# Mutations in an antibody Fv directed at a bacterial PE-PGRS family protein

The target was a bacterial PE-PGRS family protein, possibly a single domain of it, with the sequence: MITVNVKPGSKKGPLVQTHDDGTLTIYVPERAVDGKANEAVTKLLAAHLGVPKSRLELVSGATARVKRFRVTP

The starting binder was an antibody Fv with a heavy chain (HC) and a light chain (LC): VH: QVQLVQSGAEVKKPGASVKVSCKAFGYNFKQVGIHWVRQAPGQGLEWVGWILGYDGVTNYAQKFQGRVTMTRDTSISTAYMELSRLRSDDTAVYYCARNSARSAAFLIWGQGTMVTVSS VL: DIQMTQSPSSVSASVGDRVTIACRASESIDDYLNWYQQRPGKAPQLLIYAASSLQSGVPSRFSGSGSGTDFTLTINSLQPEDFATYYCQQAYSDPFTFGGGTKLEIK

The two are predicted to dock like this:
Amino acid sequence: MITVNVKPGSKKGPLVQTHDDGTLTIYVPERAVDGKANEAVTKLLAAHLGVPKSRLELVSGATARVKRFRVTP
Amino acid sequence: QVQLVQSGAEVKKPGASVKVSCKAFGYNFKQVGIHWVRQAPGQGLEWVGWILGYDGVTNYAQKFQGRVTMTRDTSISTAYMELSRLRSDDTAVYYCARNSARSAAFLIWGQGTMVTVSS
Amino acid sequence: DIQMTQSPSSVSASVGDRVTIACRASESIDDYLNWYQQRPGKAPQLLIYAASSLQSGVPSRFSGSGSGTDFTLTINSLQPEDFATYYCQQAYSDPFTFGGGTKLEIK
């Protein structure tokens, strides 16, 4: 499980920030409108991990700033 | 400050195995995947595989399936690539690399490890 | 697997020239295309990511363009330090394949 804190509508983005506790903060310029921020976060997280987007599953937090993802084989 | 430092050159005979290490500095090793890329002398770059530091999930290029094993030790921020049943066309420089914080591009590369397989 | 076809395999040019290198993907990779420069005996260095974004610290004479399947790296006003080998690489799906390379030679 990978825990992500999302910062939508951010001019810092696109950017992945790593933390010592094993969580990530992901900045995206997309605003928190239905689907756009989530899609941008998923794309950037997949890129950061070095896996195709299709191997990344959002497990929880679809409508929340804190999201949890799983990398599938 | 972000840096990948690899183990030294290796000379091996056909049929042997080699294990190359890649130690990470300046970032949380668990949060970023490590890719392995090789380059035979005078040839192009070839992607070998990838390992995620967090949970050790791997994916390998099909041509290396069954001969390559990628592992990591998170306590020392180190990734490993082991290639078995070596043959002369495995002679190459082996690089580890990781993605940029902004894109799916290899921004940080190790210095490379020359593996020579000679009969 | 996505094949990356890079052309030409080598090019001979003079300082000050404009050089264009092409890269074609066997299927759409959107903008997931990177360009690297490699000098002899050194690891590759990132030049362009996401097809057209210039990596920090890379001179502005380098530019990238394209999307989908057809991509171009352009070097304006070639400098002596630009004589190296250039690789494109798709980052759309594993295996994350490279083009065959383009060796840029003086004269």
């Amino acid at each position: 499980m990978i825990t992500v804190n999302v910062k939508p509508g951010s001019k810092k983005g696109p950017l992945v920030q790593t933390h010592d506790d094993g969580t990530l903060t992901i900045y995206v310029p997309e605003r928190a409108v239905d689907g756009k921020a989530n899609e941008a976060v998923t794309k950037l997280l997949a890129a950061h991990l070095g896996v195709p987007k299709s191997r990344l599953e959002l497990v929880s937090g679809a409508t929340a700033r804190v999201k949890r993802f799983r990398v599938t084989p | 400050q972000v840096q990948l430092v690899q183990s030294g050159a290796e000379v091996k005979k056909p049929g042997a195995s080699v294990k190359v290490s890649c130690k990470a500095f300046g970032y949380n090793f668990k949060q970023v995947g490590i890719h392995w890329v090789r380059q035979a002398p005078g040839q192009g770059l070839e992607w070998v595989g990838w390992i995620l530091g967090y949970d050790g999930v791997t994916n390998y290029a099909q041509k290396f399936q069954g001969r390559v094993t990628m592992t990591r030790d998170t306590s020392i921020s180190t990734a490993y690539m082991e290639l078995s049943r070596l043959r002369s066309d495995d002679t190459a420089v082996y690089y580890c690399a990781r993605n940029s914080a902004r894109s799916a591009a290899f921004l940080i590369w190790g210095q490379g490890t020359m593996v020579t397989v000679s009969s | 697997d996505i094949q990356m076809t890079q052309s030409p395999s080598s090019v001979s040019a003079s300082v000050g020239d404009r050089v264009t290198i092409a890269c074609r993907a066997s299927e759409s990779i959107d903008d997931y295309l990177n360009w690297y420069q490699q000098r002899p005996g050194k690891a590759p260095q990132l030049l362009i990511y996401a097809a057209s974004s210039l990596q920090s610290g890379v001179p502005s004479r380098f530019s990238g363009s394209g999307s989908g399947t057809d991509f171009t790296l352009t070097i304006n006003s070639l400098q002596p330090e630009d004589f190296a080998t250039y690789y494109c690489q798709q980052a759309y799906s594993d295996p994350f394949t490279f083009g065959g390379g383009t060796k840029l030679e003086i004269k």

The site on the target comprised a helical stretch including Ala47, His48 and Leu49, the following loop of Gly50, Val51 and Pro52, and helical Arg55. Strand residues such as Ile2, Thr18, Gly22 and Val71 also belonged to it. Numbering is sequential along each chain and follows no antibody scheme. All structures and effects on binding were computed, and none was tested experimentally.

## HC Gly33 to Met

HC Gly33 in CDR-H1 was changed to Met, and predicted binding declined. Neither the starting design nor this variant could be placed reliably on the target, so contacts offered no explanation. The mutation was dropped.

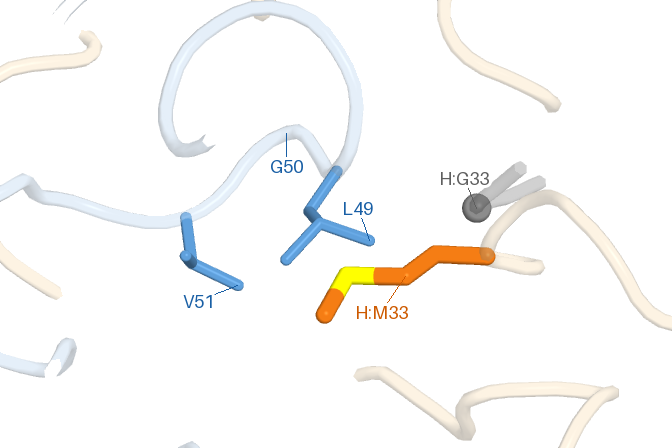
HC Gly33 to Met beside target Leu49, Gly50 and Val51, with the old side chain gray, the new one orange and target residues blue. Each close-up shows one of several predicted models, with close polar atoms joined by dashes; the text counts only contacts that most of the models share.

## HC Gln31 to Ser

With HC Gln31 to Ser included, the binder was predicted to track the running best closely. The CDR-H1 serine lay against target Thr18, and its backbone hydrogen-bonded to target His48. The starting design had no dependable pose for comparison, and Gln31 stayed.

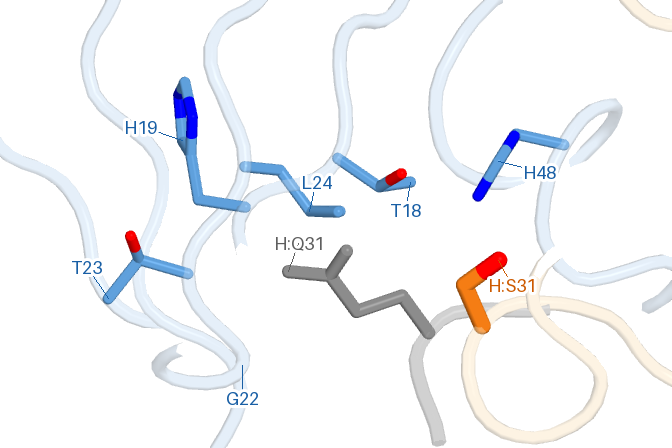
HC Gln31 to Ser, with target Thr18, His19, Leu24 and His48 among the residues drawn.

## LC Phe96 to Val

The LC Phe96 to Val variant was predicted to bind less tightly than the running best. It lost an aromatic ring from CDR-L3, but with both poses uncertain, the decline could not be traced to a contact. Phe96 was retained.

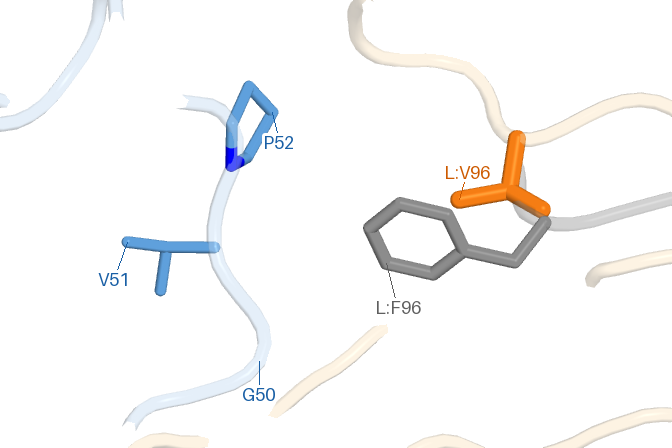
LC Phe96 to Val with target Gly50, Val51 and Pro52.

## HC Tyr54 to Lys

Variant HC Tyr54 to Lys behaved in the model as a binder equivalent to the running best. Where the tyrosine's contacts had been undefined, this CDR-H2 lysine hydrogen-bonded to the backbone of target Met1. A bond to a chain terminus may be worth little, and the mutation was not kept.

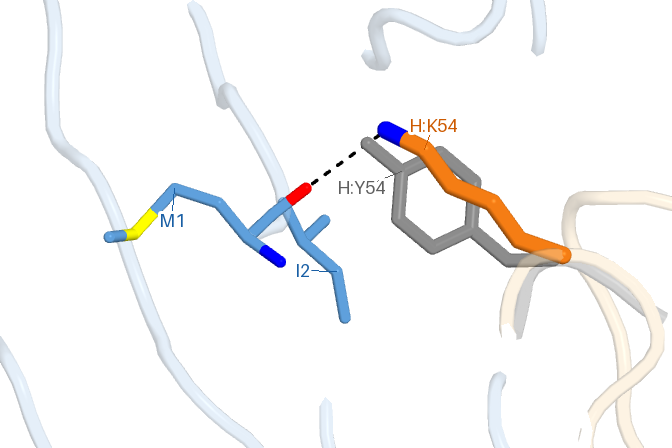
HC Tyr54 to Lys with target Met1 and Ile2.

## HC Trp50 to Lys and LC Asp94 to Met

Owing to HC Trp50 to Lys and LC Asp94 to Met, the modelled complex weakened. The pair removed a large aromatic group from CDR-H2 and a negative charge from CDR-L3. No reliable pose existed before or after, and the effects could not be separated. Both mutations were discarded.

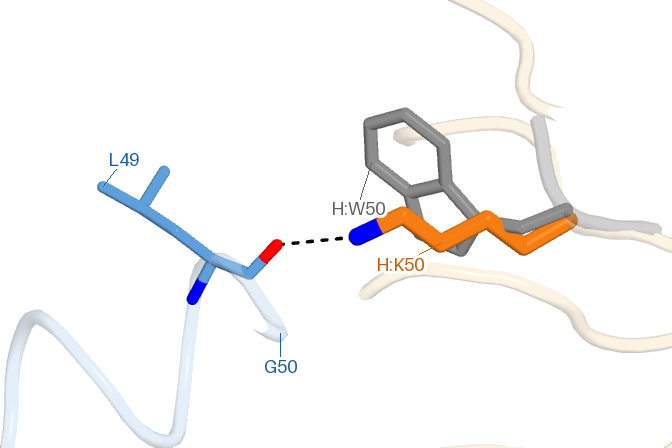
HC Trp50 to Lys with target Leu49 and Gly50, the old binder superimposed on the new pose.

## HC Gly33 to Ala

HC Gly33 was changed to Ala, and the outcome was a large improvement in predicted binding. The previously uncertain pose became defined, with a hydrogen bond joining the backbones of HC Ala33 and target Leu49. Glycine has the same backbone groups, so the methyl group probably helped by limiting the loop's flexibility. Methionine would also limit it, but may have been too bulky for such a close approach. This variant became the running best.

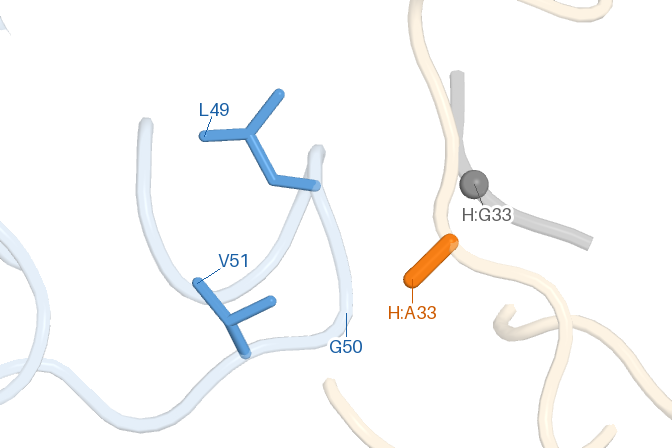
HC Gly33 to Ala with target Leu49, Gly50 and Val51.

## HC Val32 to Gln

Once HC Val32 to Gln was included, the binder was predicted to outbind the running best. The CDR-H1 valine had only grazed target His48 and Leu49, whereas glutamine rested against His48 and hydrogen-bonded to its backbone. The backbone of HC Ala101 also gained a hydrogen bond to that histidine. A longer side chain ending in an amide apparently reached a polar group that valine could not satisfy. The mutation was carried forward.

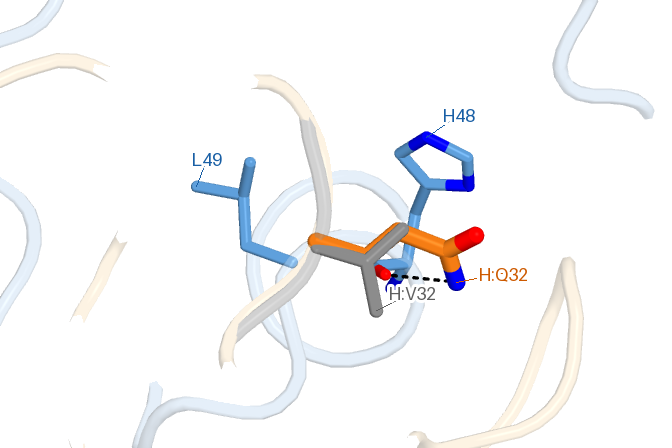
HC Val32 to Gln with target His48 and Leu49.

## HC Tyr54 to Met

The HC Tyr54 to Met variant was computed to bind about as tightly as the running best. Both side chains packed against target Ile2, suggesting that this hydrophobic contact did not require a ring. Tyr54 remained.

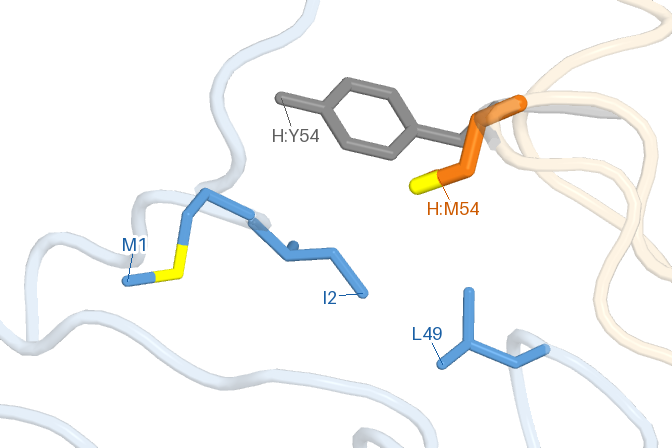
HC Tyr54 to Met with target Met1, Ile2 and Leu49.

## HC Gln32 to Leu and LC Phe96 to Ser

The variant combining HC Gln32 to Leu with LC Phe96 to Ser behaved as a compromised binder in the model. Leucine lost the hydrogen bond to the target His48 backbone and only brushed His48 and Leu49. LC Phe96 had covered target Val51 and Pro52, whereas serine made no lasting contact. HC Trp50 also shifted from target Pro52 to Arg55, and HC Arg102 lost its bond to the target Pro14 backbone. Lost polar bonding, lost hydrophobic packing or both could have been responsible, and neither mutation was kept.

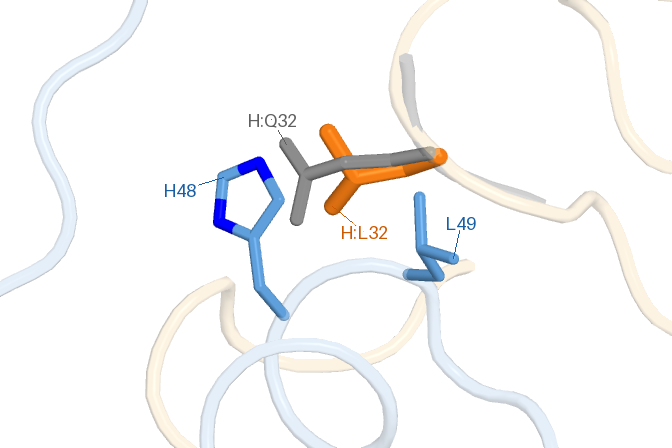
HC Gln32 to Leu with target His48 and Leu49.

## LC Asp94 to Ser

Owing to LC Asp94 to Ser, the predicted complex weakened. Aspartate had formed a salt bridge with target Arg55 and leaned on Pro52, while the short, neutral serine scarcely reached either. HC Arg102 lost its bond to target Pro14, and new packing between HC Val57 and target Val71 evidently did not compensate. Asp94 was retained.

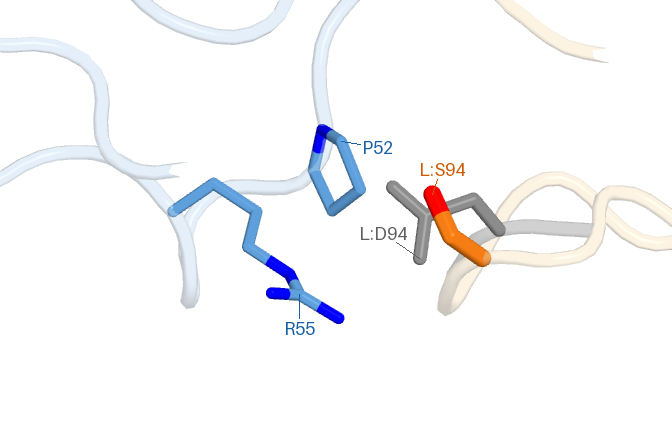
LC Asp94 to Ser with target Pro52 and Arg55.

## HC Asn99 to Arg and HC Ser103 to Asn

HC Asn99 to Arg and HC Ser103 to Asn were introduced together in CDR-H3, and predicted binding declined sharply. Asn99 had hydrogen-bonded to the backbones of target Ala47 and His48, but arginine preserved only the packing against Gly50. HC position 103 lost a marginal contact with target Ala47.

Elsewhere, HC Gln31, Trp50 and Val57 gained contacts, while HC Gln32, Ala101 and Arg102 lost some. The loss of Asn99's hydrogen bonds was the likeliest cause, although the paired variant could not establish this. Both mutations were dropped.

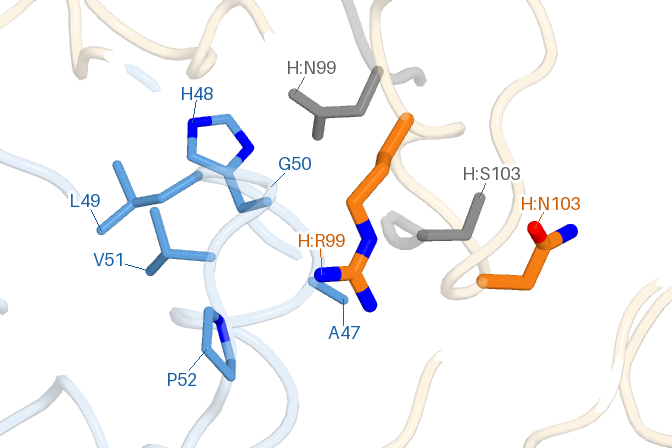
HC Asn99 to Arg and HC Ser103 to Asn with target Ala47 through Pro52.

## LC Asp94 to Asn

With LC Asp94 to Asn included, the binder was expected to underperform the running best. Asparagine kept the packing against target Pro52 but lost the salt bridge to Arg55. HC Ala104 gained contact with target Gly50, and HC Arg102 again lost its bond to target Pro14. Because asparagine nearly matches aspartate in shape, this result and the serine result together pointed to the negative charge as the useful feature. Asp94 stayed.

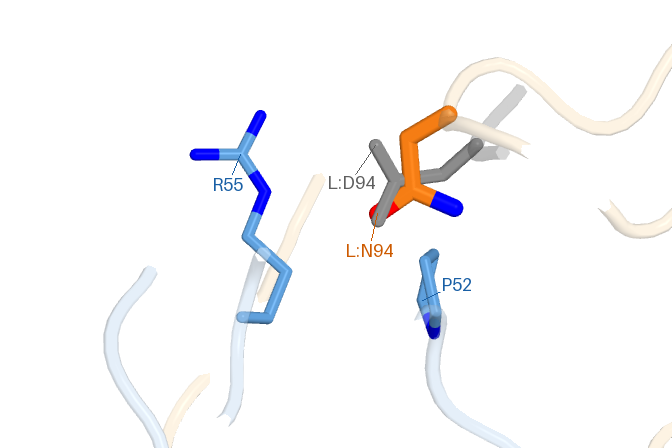
LC Asp94 to Asn with target Pro52 and Arg55.

## HC Arg102 to Gln and HC Ala104 to Leu

The variant carrying HC Arg102 to Gln and HC Ala104 to Leu, both in CDR-H3, was predicted to bind more tightly than the running best. Glutamine gave up arginine's bond to target Pro14 and its packing against Leu44, and merely skimmed Ala47. Leucine, however, lay across target Ala47, Gly50 and Val51, where alanine had hardly reached Ala47.

HC Gln31 gained a hydrogen bond to target His48 as HC Ala101 lost its own, HC Gln32 moved its packing from target His48 to Leu49, and HC Trp50 met target Arg55. Hydrophobic burial by leucine plausibly outweighed the losses, but neither mutation was tested alone. Both were carried forward.

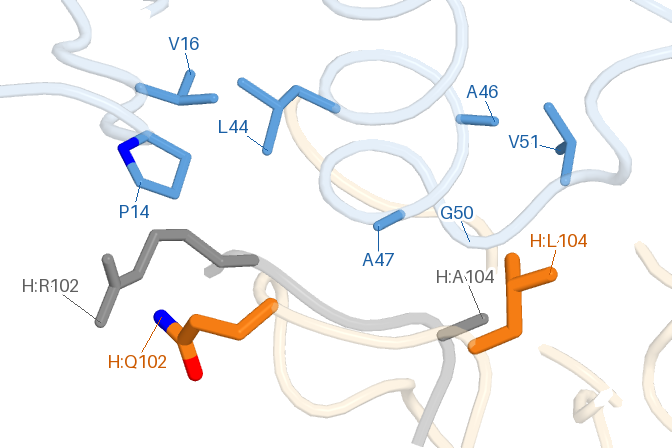
HC Arg102 to Gln and HC Ala104 to Leu with target residues including Pro14, Leu44, Ala47, Gly50 and Val51.

## HC Tyr54 to Leu

Variant HC Tyr54 to Leu behaved as a binder roughly equivalent to the running best in predicted strength. Leucine kept the contact with target Ile2 but lost tyrosine's hydrogen bond to the target Gly22 backbone, which therefore seemed to contribute little. The mutation was not adopted.

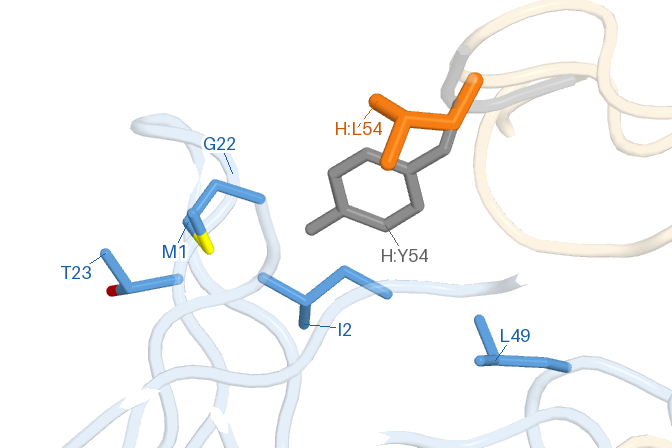
HC Tyr54 to Leu with target Met1, Ile2, Gly22, Thr23 and Leu49.

## HC Asn99 to Met and HC Ala101 to Ile

Owing to HC Asn99 to Met and HC Ala101 to Ile, the modelled complex weakened greatly. Methionine still met target Gly50 but lacked the amide that had bonded to the Ala47 and His48 backbones. Isoleucine, like alanine, made only glancing contact with those two residues, and HC Gln31 lost its packing against target Thr18. The parallel with the arginine variant implicated HC position 99, although it was never mutated alone. Neither mutation was kept.

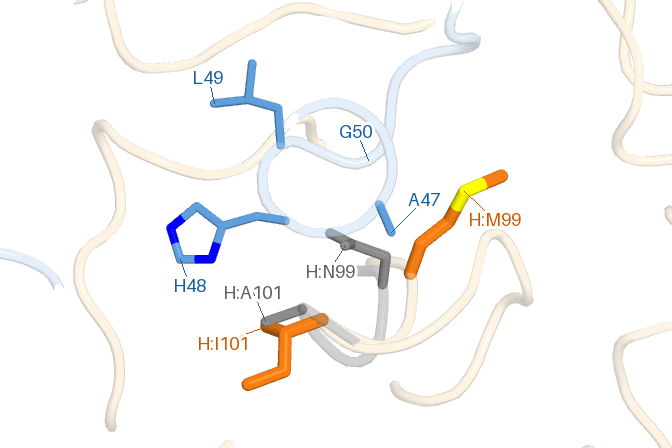
HC Asn99 to Met and HC Ala101 to Ile with target Ala47 through Gly50.

## The final design and the target's preferences

The best design overall carried HC Val32 to Gln, HC Gly33 to Ala, HC Arg102 to Gln and HC Ala104 to Leu. It was predicted to bind far better than the starting design, through a confidently modelled interface.

Its sequence was: VH: QVQLVQSGAEVKKPGASVKVSCKAFGYNFKQQAIHWVRQAPGQGLEWVGWILGYDGVTNYAQKFQGRVTMTRDTSISTAYMELSRLRSDDTAVYYCARNSAQSLAFLIWGQGTMVTVSS VL: DIQMTQSPSSVSASVGDRVTIACRASESIDDYLNWYQQRPGKAPQLLIYAASSLQSGVPSRFSGSGSGTDFTLTINSLQPEDFATYYCQQAYSDPFTFGGGTKLEIK

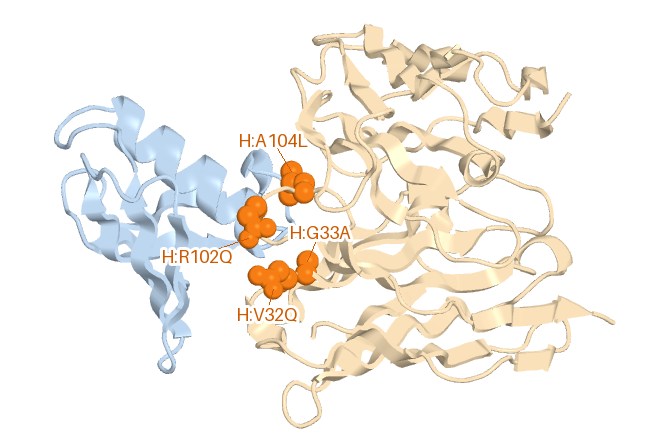
The final complex, with the target pale blue, the binder pale orange and side chains that differ from the start as orange spheres.

The predictions favored a binder that hydrogen-bonded to the target backbone from Ala47 to Gly50, where the helix gave way to a loop. This called for a small alanine at HC 33, a glutamine at HC 32 and, judging from paired mutations, a compact asparagine at HC 99. HC His35, never varied, also bonded to the target Gly50 backbone.

Around this polar core, the favored design placed hydrophobic side chains: HC Leu104 against target Ala47, Gly50 and Val51, HC Trp50 and LC Phe96 against target Pro52, and HC Leu52 against target Leu49 and Val71. A negative charge at LC 94 was preferred opposite target Arg55. HC 54 tolerated every replacement tried, and HC 31 accepted serine in the starting design.

The predictions argued against glycine or methionine at HC 33, long side chains at HC 99, neutral residues at LC 94 and small substitutes for the ring at LC 96.